The site on this bacterial adhesin posed a mixed chemical problem. Part of it was a glycine-rich loop that offered little besides backbone, and around that lay methionines, a tyrosine and a leucine, with charged side chains of both signs nearby. A binder had to cover the greasy groups without leaving the polar ones stripped of water and short of partners. The binder here was a nanobody (VHH) of 124 residues. All the structures were modelled, so every effect on binding is a prediction and none is a measurement.

The adhesin sequence, which may be one domain of the protein: MKKHLTGMIVTGLLSAPALAQEFTCQLENNKYVSVVVEKGKTPAYRYGTLAKPEITLPVKGNAKNGVYVGQTMFSGGGSAYIRFENGPFNYVVYSGMGRGWEFTGLAVYKGDKVINKKVCKTDLGIYDVLNYGLPEDESGEIYAMDPNSQ

The starting nanobody: QVQLVESGGGMVQPGGSLRLSCAASGFTISSNEMSWVRRAPGKGPEWVSTIGASDKDTSYADSVKGRFTISRDNAKNTLYLQMNSLKPEDTALYYCTANVTLSDSGSRKVRWYWGQGTQVTVSS

Residues are numbered sequentially along each chain, without an antibody numbering scheme. In the starting model, the nanobody's CDR3 lay against target M73 and the glycine-rich stretch after it, and also reached target L130 and E136. Side chains from CDR1 and CDR2 gathered around target R99, while framework residues covered target M97 and Y127.

The first step, W112H in CDR3, was predicted to weaken binding greatly. The tryptophan had rested against target G77, G78, S79, M97 and Y127, with its backbone hydrogen-bonded to target Q71. With histidine there, the nanobody could not be placed reliably on the target. Glycines leave a flat, exposed backbone on which a broad ring can lie, and the smaller, more polar imidazole probably could not span both that surface and the hydrophobic side chains beside it. The starting design was kept.

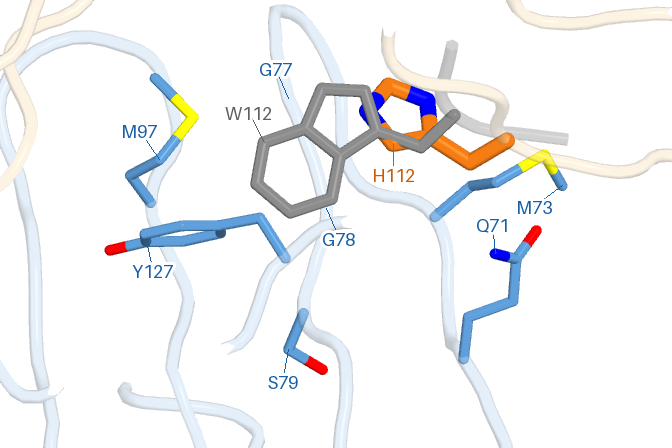
W112H is shown with the old side chain in gray, the new one in orange, and target Q71, M73, G77, G78, S79, M97 and Y127 in blue. Each close-up shows one of several predicted models, with close polar atoms joined by dashes; the description keeps to bonds found in a majority of the models.

N99L, also in CDR3, was inferior to the start by the score. The asparagine had touched target M73 and made hydrogen bonds to the backbone of target F74 and G77, whereas the leucine variant gave no trustworthy arrangement of the complex. Leucine is roughly similar in size and might suit a methionine neighbour, but its side chain cannot form hydrogen bonds. The likely cost was leaving the loop's backbone without a partner, and the mutation was dropped.

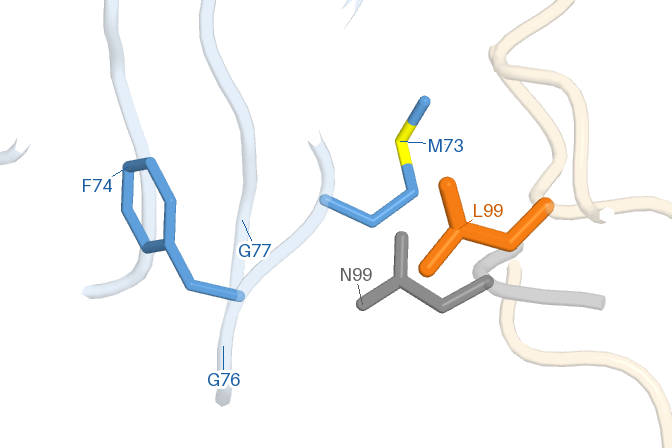
N99L is shown beside target M73, F74, G76 and G77.

At the same position, N99Y was predicted to strengthen binding. Tyrosine kept the contact with target M73 and the hydrogen bond to the backbone of G77, and it now packed against G77 as well, although the bond to F74 was absent from this model. A flat ring carrying a polar group seemed to serve both sides of the local chemistry, the methionine and the bare backbone. This variant became the best design so far.

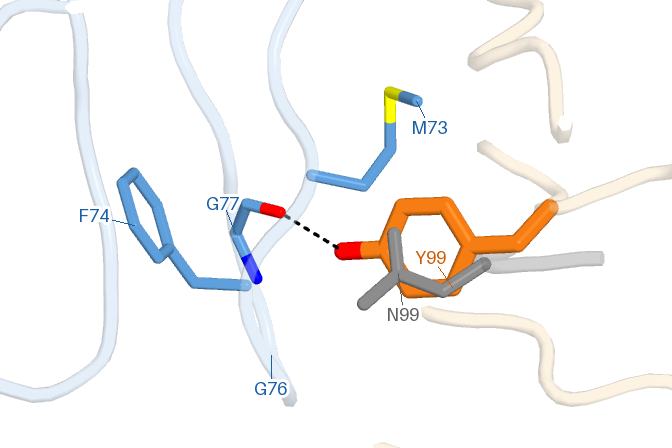
N99Y is drawn with target M73, F74, G76 and G77.

On that background, the CDR3 mutation D104T was predicted to be beneficial. Neither the aspartate nor the threonine made any lasting contact with the target, so the interface does not explain the gain. Removing a negative charge or adding a branched side chain might have altered the loop's preferred shape, but that is conjecture. D104T was carried forward, making N99Y + D104T the best design so far.

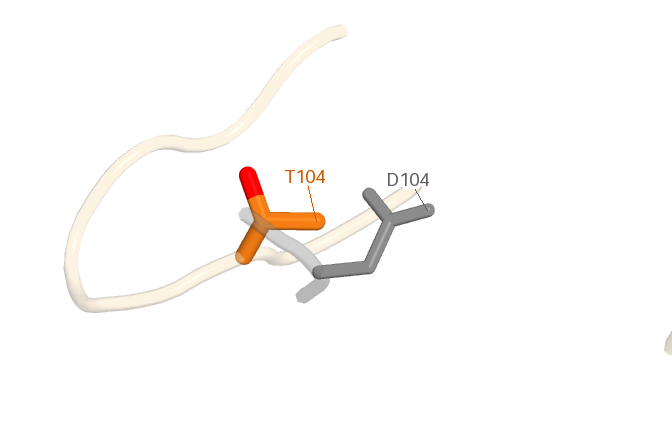
D104T is shown on the nanobody, with no target residue near enough to be drawn.

W112T was predicted to destabilize the complex severely. Where tryptophan had stretched from target G77, G78 and S79 across to M97 and Y127, threonine left the model without a dependable binding mode. It could in principle have made the same backbone hydrogen bond to target Q71, so the loss more plausibly came from the missing ring surface, which a short, branched side chain cannot replace. Tryptophan stayed.

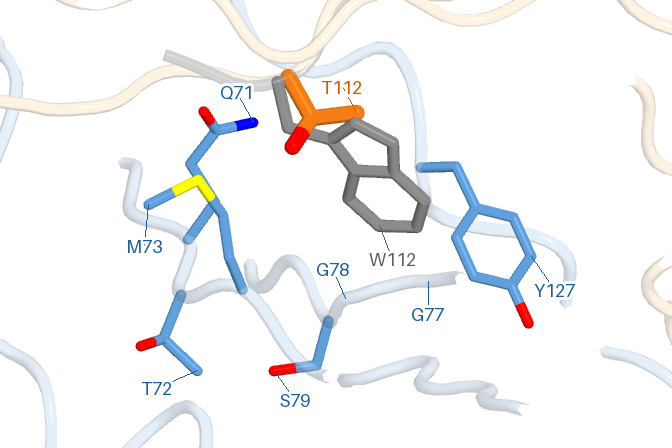
W112T is laid onto the earlier design's pose, among target residues that include Q71, M73, G77, G78, S79 and Y127.

Y99N, which restored the starting residue while keeping T104, was inferior by the score and was set aside. In the best design so far, the tyrosine lay against target M73 and was hydrogen-bonded to the backbone of both F74 and G77. The returning asparagine only grazed M73. Tyrosine had thus ranked above asparagine with either residue at binder position 104, perhaps because the larger side chain reached the target loop more steadily.

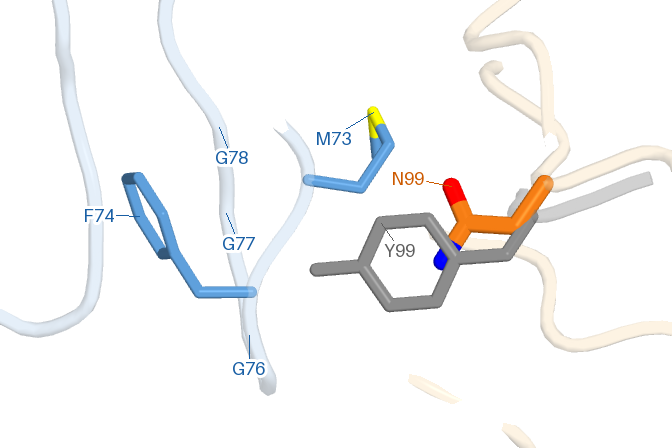
Y99N appears next to target M73, F74, G76, G77 and G78.

The next step, Y99P, was predicted to be strongly deleterious. The tyrosine's contact with target M73 and its bonds to F74 and G77 gave way to a complex too uncertain to interpret. Proline has no hydrogen-bond donor and restricts the backbone, so it may have bent CDR3 in addition to removing those interactions. Tyrosine was retained.

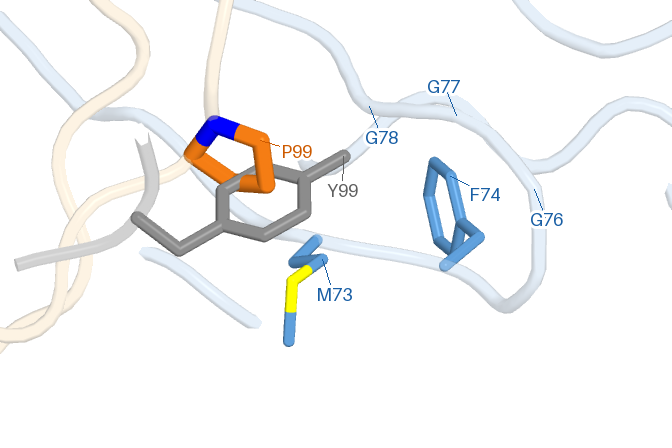
Y99P is shown with target M73, F74 and the glycines G76 to G78.

Further along CDR3, R111W was predicted to weaken binding. The arginine had leaned on target L130 and E136 and formed a salt bridge with the latter. Tryptophan still touched both and added target Q71, but it could not pair with the charge. The nanobody also shifted on the target: its V110 gained a backbone hydrogen bond to Q71, while its R39 lost a salt bridge to target D123 and its Y113 came away from L130. The new contacts apparently did not make up for those lost, and arginine was kept.

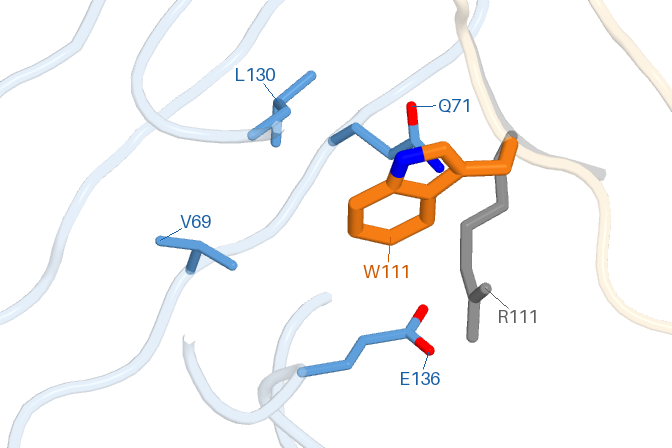
R111W is drawn with target V69, Q71, L130 and E136.

In CDR2, T50W was far inferior by the score. In the best design so far, the threonine only brushed target G76 and R99. Tryptophan made fuller contact with R99, as an aromatic ring often does with arginine, but the salt bridge between binder R39 and target D123 disappeared. The bulky ring may have crowded this spot and disturbed the fit elsewhere, since light contact does not necessarily mean spare room. The mutation was not kept.

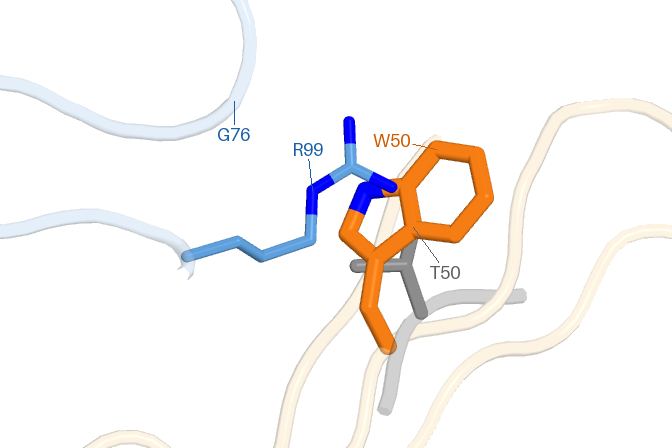
T50W is shown near target G76 and R99.

S59W, also in CDR2, was predicted to destabilize the complex greatly. The serine, hydrogen-bonded to target R99 in the starting model, made only glancing contact with it by this stage. With tryptophan, no convincing placement of the nanobody emerged. Losing so light a contact would hardly explain so large an effect, which suggests that the added bulk was the trouble. Serine remained.

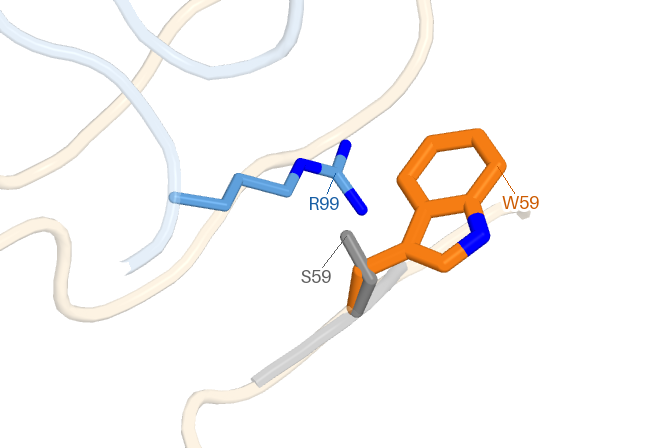
S59W is superimposed on the earlier design's pose, beside target R99.

Back in CDR3, W112Q was predicted to be highly deleterious and was discarded. The tryptophan's packing against target G77, G78, S79, M97 and Y127 had no readable counterpart, because the variant's position on the target was uncertain. Glutamine has reasonable reach and, like indole, an NH donor, but it is flexible and polar. Those shared features were evidently no substitute for a rigid hydrophobic face.

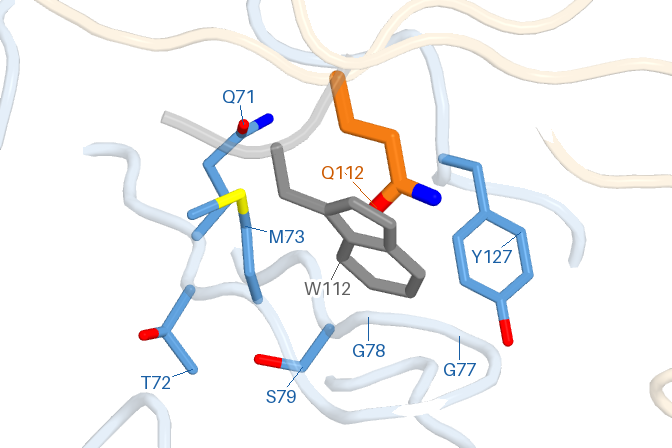
W112Q appears among target Q71, T72, M73, G77, G78, S79 and Y127.

W112Y, too, was predicted to weaken binding by a large margin. Although tyrosine is aromatic, this variant also lacked a reliable binding mode in place of the tryptophan's spread of contacts. Taken with histidine, threonine and glutamine, the result suggested that the surface between target G77 and Y127 called for the size and shape of the fused indole rings. The best design so far was unchanged.

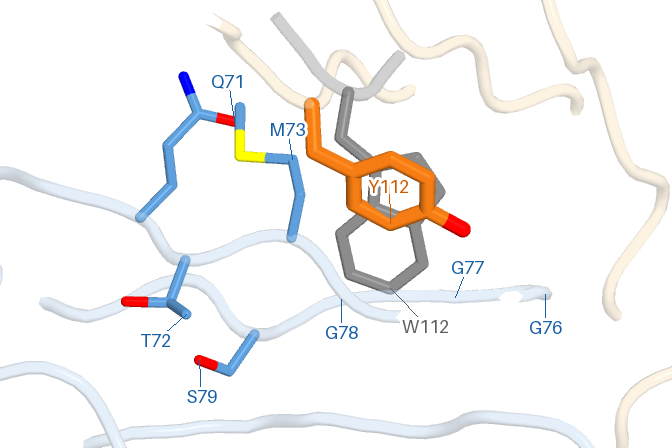
W112Y is drawn with target Q71, T72, M73 and G76 to S79.

The CDR3 mutation K109A was inferior by the score. The lysine had made only marginal contact with target E138, and alanine made no persistent contact at all. Opposite charges attract even without a tight salt bridge, so the lysine may have helped through its proximity to target E138 and E136, though so faint a contact is thin evidence. Lysine was retained.

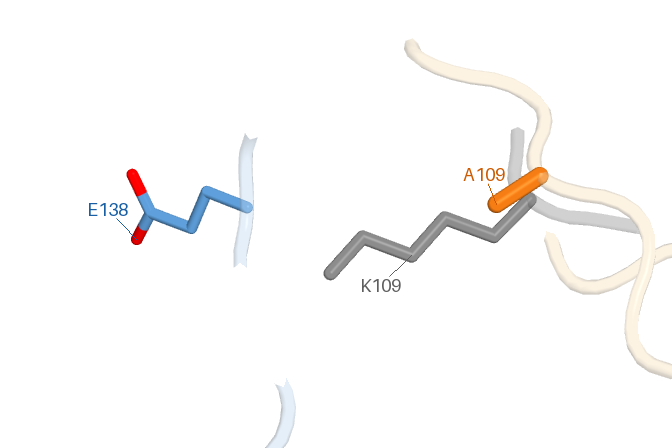
K109A is shown with target E138.

Y99H was predicted to stabilize the complex, and it was carried forward. Like tyrosine, histidine sat against target M73 and was hydrogen-bonded to the backbone of G77, though it lacked the bond to F74. Elsewhere, binder E33 regained the hydrogen bond to the backbone of target G76 seen in the starting model, and binder R111 stopped packing against target E136 while keeping the salt bridge. A more compact polar ring may have let the target loop settle better against the nanobody, but this exchange of contacts does not by itself establish the cause.

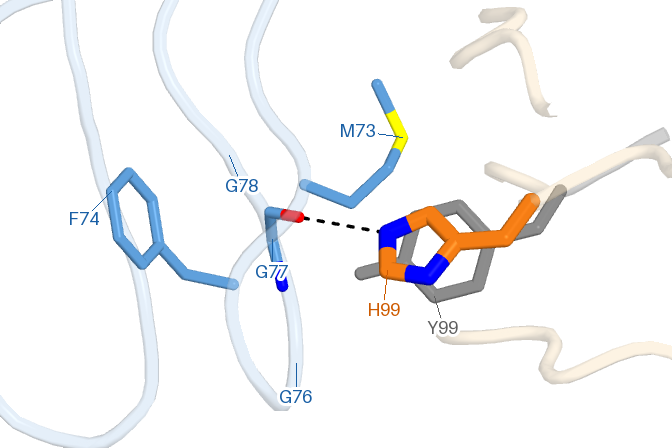
Y99H is shown beside target M73, F74, G76, G77 and G78.

With histidine at binder position 99, R111W was tried again and was predicted to be deleterious. The arginine had touched target L130 and paired with E136. Tryptophan lay against both, and binder K109 also came into contact with E136, but the salt bridge was gone. That loss was common to both backgrounds, making it the simplest explanation for the two results. Arginine stayed.

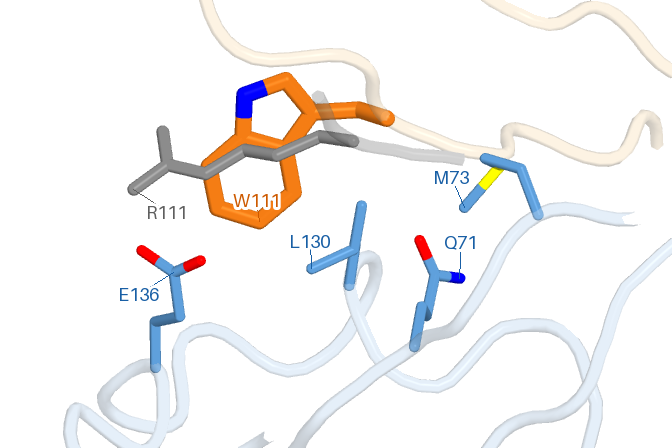
R111W is drawn with target Q71, M73, L130 and E136.

The best design overall carried N99H + D104T relative to the start, with the histidine reached by way of tyrosine. It was far superior to the starting nanobody by the score, and its interface was predicted with confidence.

The final sequence: QVQLVESGGGMVQPGGSLRLSCAASGFTISSNEMSWVRRAPGKGPEWVSTIGASDKDTSYADSVKGRFTISRDNAKNTLYLQMNSLKPEDTALYYCTAHVTLSTSGSRKVRWYWGQGTQVTVSS

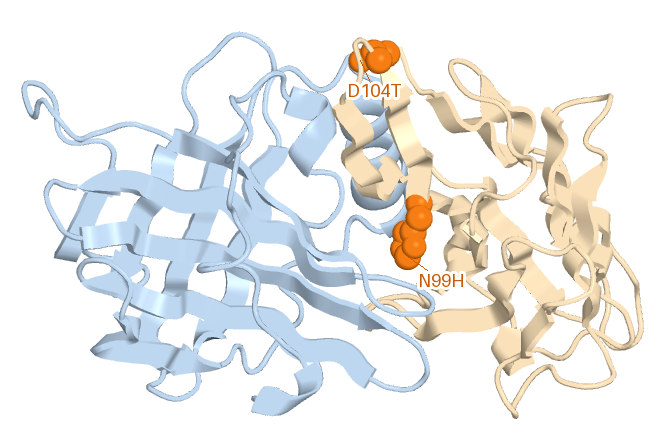
The whole final complex is shown with the target in pale blue, the nanobody in pale orange, and the side chains changed by N99H + D104T as orange spheres.

For this target, the predictions favored a CDR3 that matched each part of the mixed surface. Binder position 112 needed tryptophan, spanning target G77 to S79, M73, M97 and Y127, and every replacement tried was far inferior. Position 99 did best with a ring able to touch target M73 and hydrogen-bond to the backbone of G77, histidine first and tyrosine second. At position 111, arginine offered both a hydrocarbon stem for target L130 and a charge for E136. Lysine was preferred to alanine at 109, and threonine to aspartate at 104, for reasons the contacts left unclear.

Around these, binder V37, P45 and W114 covered the patch formed by target M97 and Y127, and binder W47 lay against target G76, G98 and R99. Binder V110 and Y113 met target M73 and L130 respectively, while binder E33 and R39 made polar links to target G76 and D123. None of these binder residues was varied, so their importance rests on the modelled contacts alone. The predictions argued against shrinking binder residue 112, putting leucine or proline at 99, giving up the positive charges at 109 and 111, and placing tryptophan at 50 or 59, where small polar side chains were the better neighbours for target R99.